Mutations in a Minibinder Against a Bacterial DksA/TraR Zinc Finger Protein

The target is a bacterial protein containing a DksA/TraR C4-type zinc finger domain. The binding site brings together helix and loop residues from the beginning of its chain and from a stretch much further along.

Target sequence: MQYPKNLLQPIWEYLKKLETDLLTRKKQIAKEDPFADTARLNDNADDGTEAAEQFGHDQAEAMKGETEGVLSRVRGAMKRIDEGVYGKCMACGSMIDTDRLGIDPTAELCLSCAKKNNK

Starting minibinder, 89 residues: MSLRERIKRLLRRRLERRLATAPPRAQFVILEITVRGEDGRPYEPPMAATVARSRGDLREQIESGIETLARFLEENFGDQPIQLERALQ

Co-folded model of the target and the binder:
Amino acid sequence: MQYPKNLLQPIWEYLKKLETDLLTRKKQIAKEDPFADTARLNDNADDGTEAAEQFGHDQAEAMKGETEGVLSRVRGAMKRIDEGVYGKCMACGSMIDTDRLGIDPTAELCLSCAKKNNK
Amino acid sequence: MSLRERIKRLLRRRLERRLATAPPRAQFVILEITVRGEDGRPYEPPMAATVARSRGDLREQIESGIETLARFLEENFGDQPIQLERALQ
């Protein structure tokens, strides 16, 4: 049984680059988190500044979670390419629509199964 | 025309049709091929040809993918009647 991996290489290279970009983004989110500056933690307790810093931290946590979610899916897709099962729906085993994969190479579910999960 | 050249002509036509019909948002155009023997049973696993949309090397990607797939089909099914099938969307 042969699956010519070079036919999926453009997708794998894209996913590898995306993985690198997501790791860089995660680092940048951490650097820009208002809570990362320990010198600020000893500053004057200005109520307006404290509230703004809390909003900034909450946004950083949300962006970090989204970035980690995408990173997990990217790594999963790369693993599936290496294992020779890329493009298979993880719920029902049917092949995922190639238009869907062309838009989102990390897709894990066919459209039918994705709709069952309201996603 | 040789078997390999007939296969390449068919694959080129199908891949170019996929490029024309794929969603504008798709960064990748994927032609999935199911090979069937005379008994109608699909050979597993299915194969794919993938093209990343790029102005600089799109033609080159098409020809490289077609050549690779045609060579694989010839080497693995060359003496069998086969039917190529594209997954529909």

All structures and binding outcomes here come from computation rather than measurement. Each candidate carries one binder mutation and is compared with the baseline, the best design so far.

What does R18→Y do to the interaction with the target? It is predicted to loosen it. In the binder's first helix, R18 hydrogen-bonds to target T98 and forms a salt bridge with target D99. Tyrosine has no positive charge to offer the aspartate, a likely reason for the decline, though the candidate's own pose is uncertain.

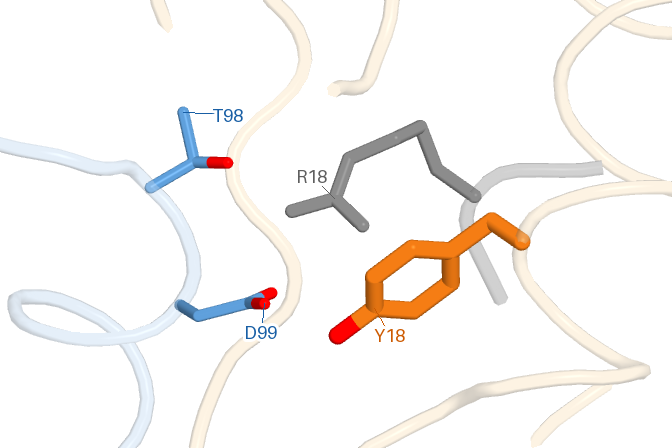
R18→Y beside target T98 and D99, with the old side chain gray, the new one orange and target residues blue. Each close-up shows one of several predicted models, with close polar atoms joined by dashes; the discussion ignores those that don't recur across predictions.

Were the binder to carry F28→Y, how would it fare? Its predicted binding is worse than the baseline's. F28, in the binder's first strand, rests against target P10, I11, Y14 and P105 and shares a backbone hydrogen bond with target G102. Tyrosine cannot be placed reliably, but its added hydroxyl may be unwelcome in this largely nonpolar pocket.

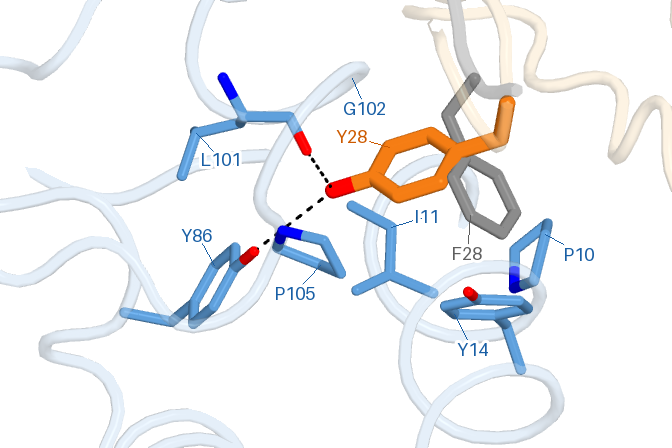
F28→Y among target P10, I11, Y14, Y86, L101, G102 and P105.

Would I30→K be worth keeping? No, computed binding declines sharply. Binder I30, also in the first strand, sits against target I11, T98 and L101. No dependable pose emerges with lysine, whose charge would probably be costly to bury there.

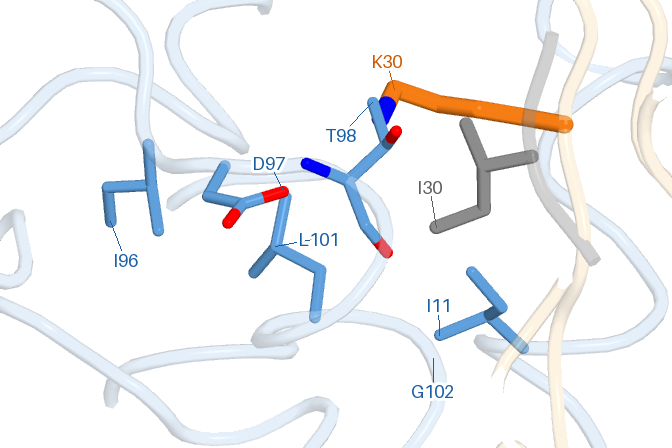
I30→K laid onto the baseline's pose, near target I11, T98 and L101.

What happens to binding with R18→M? It is expected to weaken. Methionine is long and flexible like arginine, yet cannot reproduce its polar bonds to target T98 and D99. The new contacts are uncertain, but reach alone seems insufficient.

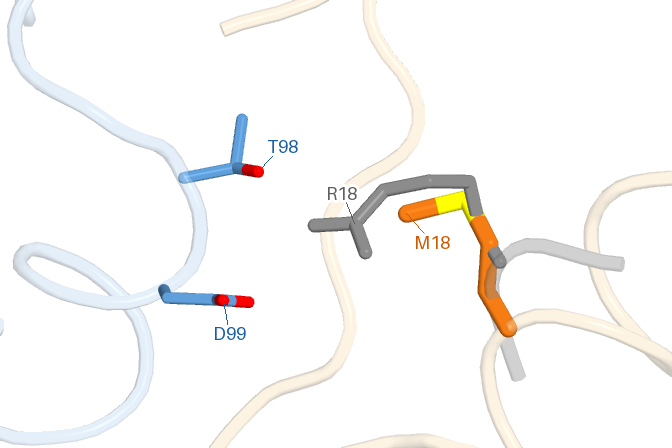
R18→M beside target T98 and D99.

What happens to affinity when Q61→F is introduced? Predicted affinity falls. Q61, in the binder's second helix, only grazes target P10, and the phenylalanine candidate has no trustworthy pose. The contacts do not explain this loss.

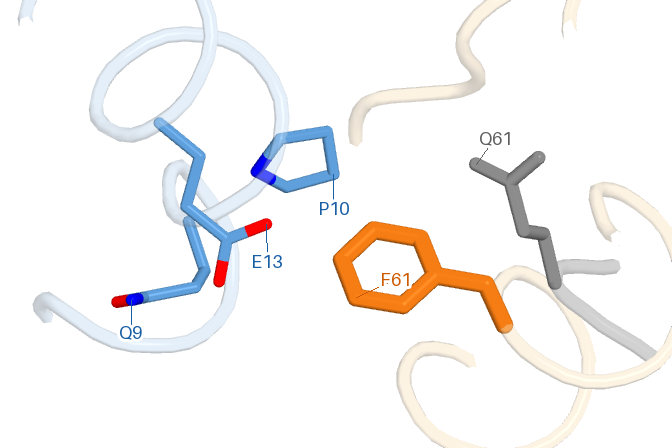
Q61→F near target Q9, P10 and E13.

What does M47→I do to the interaction? Nothing notable; the modelled interaction holds, and the baseline stays. In the binder's second strand, methionine brushes target Y3, while isoleucine brushes both Y3 and L7. Such light contact apparently suits either hydrophobic shape.

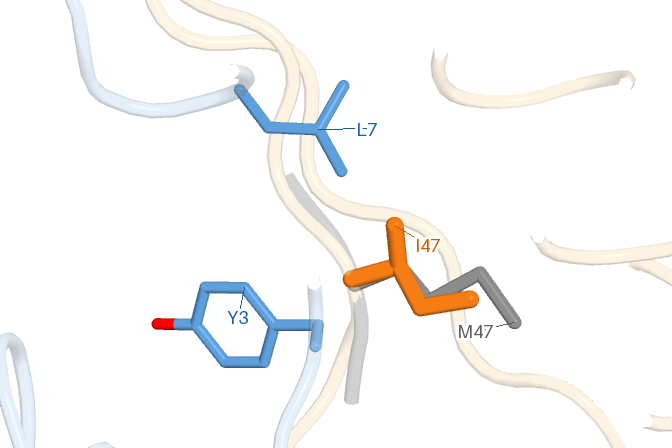
M47→I beside target Y3 and L7.

How would a binder carrying A22→H fare? It is predicted to be on par with the baseline. The loop alanine lightly touches target D99, whereas histidine makes no lasting contact. Elsewhere, binder Q27 gains a hydrogen bond to target Y14, while binder R25 and Q89 lose their packing against target I103 and D97, respectively. These shifts may offset one another.

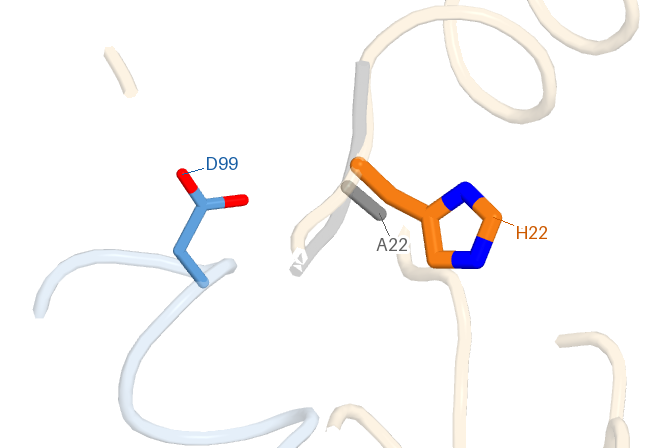
A22→H near target D99.

Is T50→S worth adopting? Not especially; computed binding barely changes. T50, in the binder's second strand, hydrogen-bonds to the backbone of target L7 and lies against target P10 and I11. Serine keeps the bond and the I11 contact but loses P10, suggesting that threonine's methyl group is dispensable.

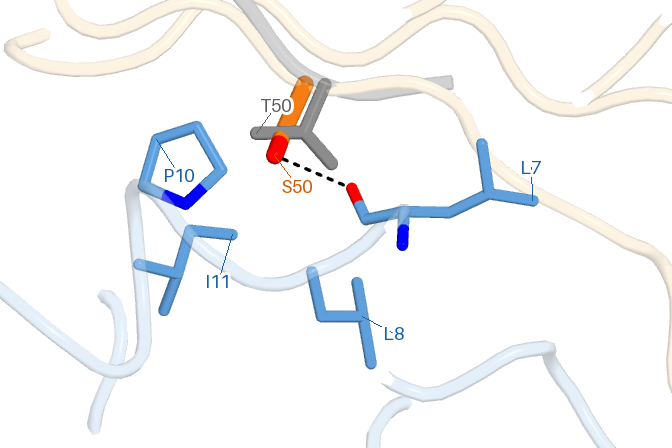
T50→S among target L7, L8, P10 and I11.

What happens to binding with R18→L? It gets weaker in the prediction. Leucine generally suits a helix, but its side chain can neither hydrogen-bond to target T98 nor pair with D99. That is the probable cost, although its placement is unresolved.

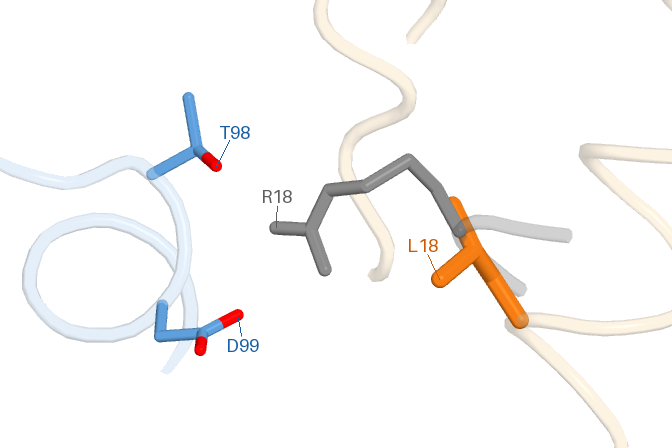
R18→L beside target T98 and D99.

How does affinity respond to R18→W? Modelled affinity falls, and no clear bound arrangement emerges. Tryptophan brings bulk and a hydrogen-bond donor but no charge for target D99. Tyrosine, methionine and leucine share that lack, which points to the salt bridge as arginine's advantage.

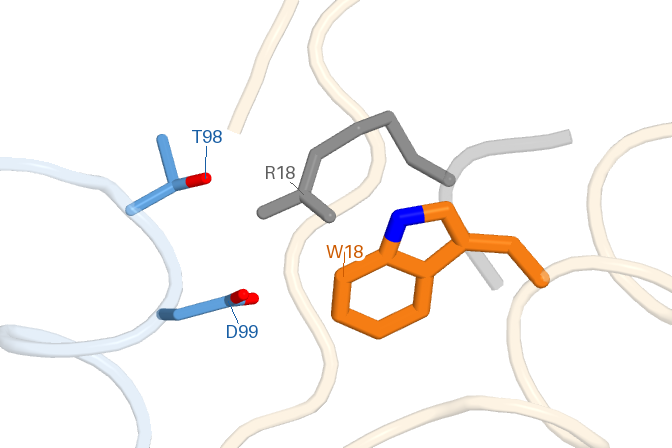
R18→W beside target T98 and D99.

What does F28→D do to the interaction? It loosens the predicted interaction greatly. The ring that lies among target P10, I11, Y14 and P105 gives way to a short, charged side chain. The pose is doubtful, but aspartate would presumably both underfill the pocket and resist burial.

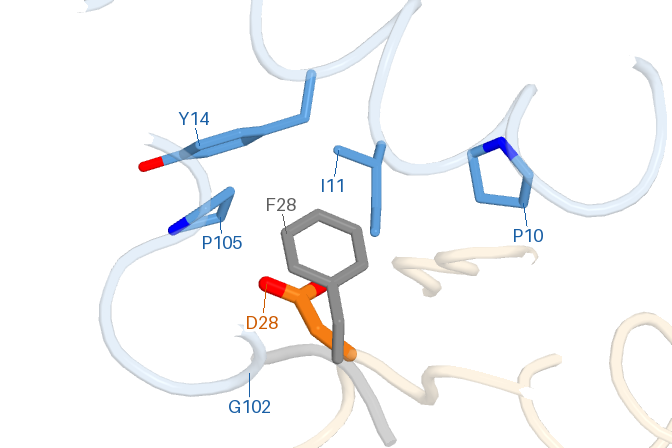
F28→D laid onto the baseline's pose, with target P10, I11, Y14, G102 and P105.

Were the binder to carry L69→W, how would it compare? It is expected to bind about as well as the baseline. From the binder's second helix, leucine contacts target L7; tryptophan keeps that contact and also reaches target Y3. There seems to be room for a large ring, but no clear benefit.

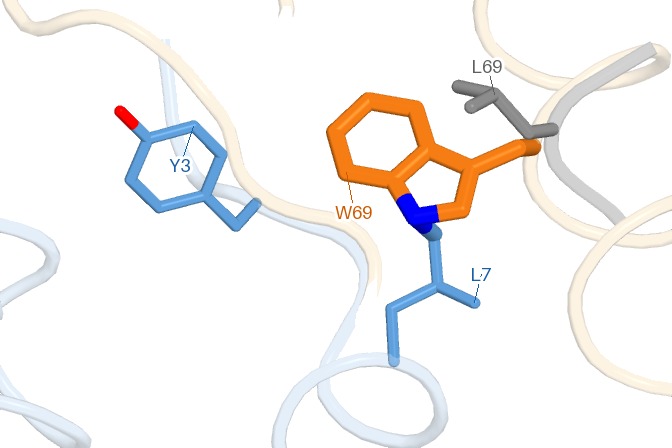
L69→W beside target Y3 and L7.

Would F28→S be worth keeping? No, predicted binding drops steeply, and the candidate cannot be positioned with confidence. Serine is too small to replace the ring against target P10, I11, Y14 and P105. Because it is uncharged, the result suggests that lost nonpolar packing is damaging even without aspartate's charge.

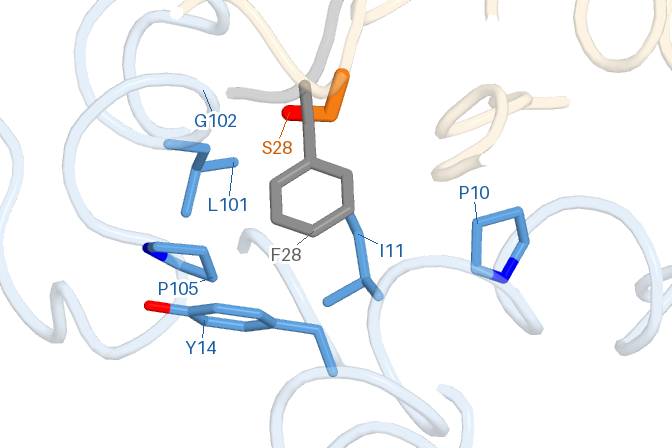
F28→S laid onto the baseline's pose, with target P10, I11, Y14 and P105.

What happens to binding with A48→Q? Computed binding improves, and this candidate replaces the starting design as the baseline. In the binder's second strand, alanine skims target Y3, L7 and L8. The longer glutamine lightly touches target L7, L8, Y86, G87, M95 and L101, spanning both parts of the site. Binder T68 also gains packing against target P4, and binder F72 against target Y3, so the benefit may come from a better overall fit.

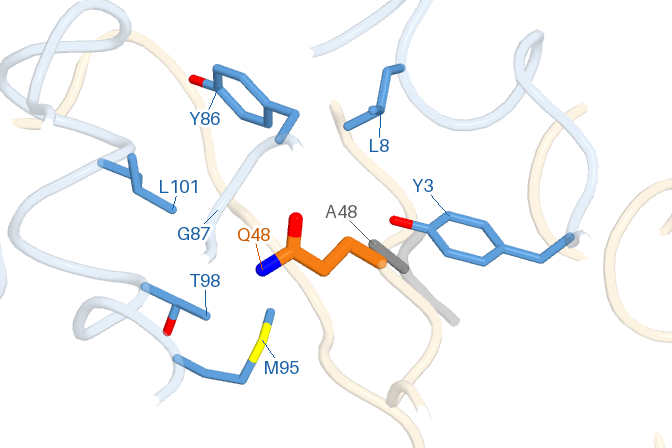
A48→Q among target Y3, L8, Y86, G87, M95, T98 and L101.

What happens to affinity when R25→Q is introduced? Predicted affinity holds steady, and the baseline keeps arginine. Both side chains rest on target I103 from a binder loop, so this contact appears not to need a charge.

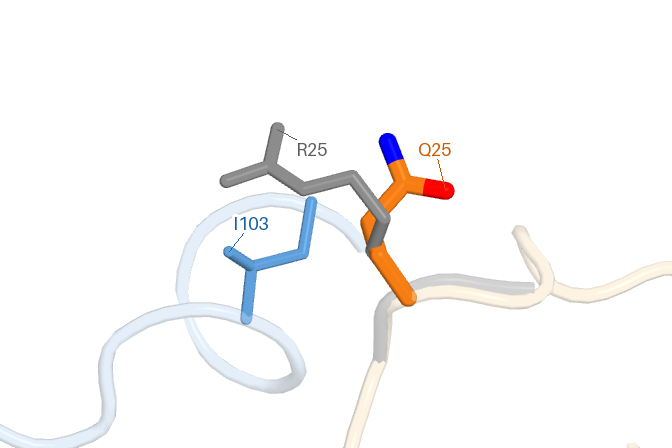
R25→Q beside target I103.

What does A49→L do to the interaction? It tightens the modelled interaction greatly and joins A48→Q in the baseline. Alanine and leucine at this second-strand position both make only glancing contact with target L7, so the contacts do not explain the gain. Leucine might support the strand or the binder's own core, but that is conjecture.

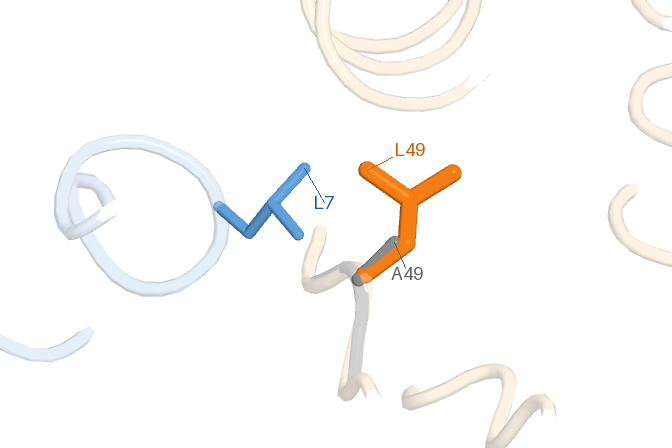
A49→L near target L7.

How would a binder carrying Q27→P fare? It is predicted to bind far worse than the baseline. Binder Q27, in the loop just before the first strand, leans on target Y14 and forms a backbone-to-backbone hydrogen bond with target G102. Proline lacks an amide hydrogen and restricts backbone shape, so it may disrupt that pairing, though there is no reliable pose to confirm this.

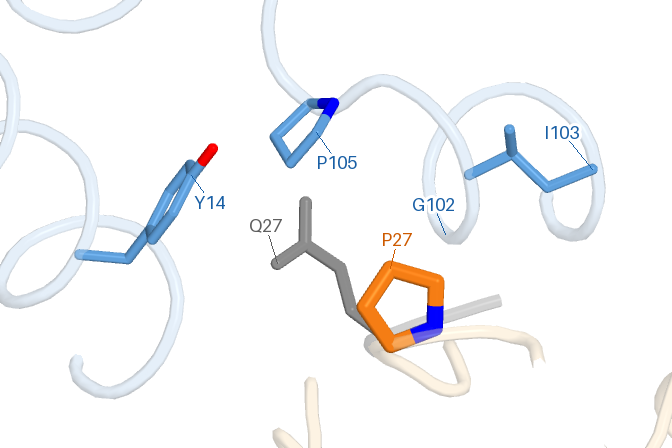
Q27→P laid onto the baseline's pose, with target Y14, G102, I103 and P105.

The best design of the series carries A48→Q and A49→L. It is predicted to bind far better than the start, and its interface is modelled with confidence.

Final sequence: MSLRERIKRLLRRRLERRLATAPPRAQFVILEITVRGEDGRPYEPPMQLTVARSRGDLREQIESGIETLARFLEENFGDQPIQLERALQ

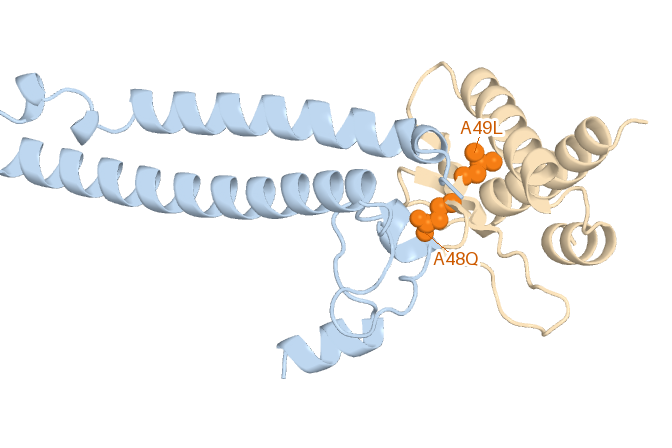
The whole final complex, with the target pale blue, the binder pale orange, and binder Q48 and L49 as orange spheres.

The predictions favor a binder with nonpolar side chains on its first strand: phenylalanine at 28 against target P10, I11, Y14 and P105, and isoleucine at 30 against target T98 and L101. They also favor arginine at 18, bonded to target T98 and D99, and a backbone at 27 and 28 that can pair with target G102.

On the second strand, they prefer glutamine at 48 and leucine at 49 to alanine. In the final model, binder Q48 makes a backbone hydrogen bond with target Y3, and binder T50 bonds to the backbone of target L7, a role serine can also fill. The second helix covers the target's N-terminal stretch through binder T68, L69, F72, N76 and F77. Binder positions 22, 25, 47 and 69 each tolerate the one alternative tried.

The predictions weigh most heavily against small polar or charged residues at binder position 28, lysine at 30 and proline at 27. They also disfavor uncharged replacements at 18, tyrosine at 28 and phenylalanine at 61.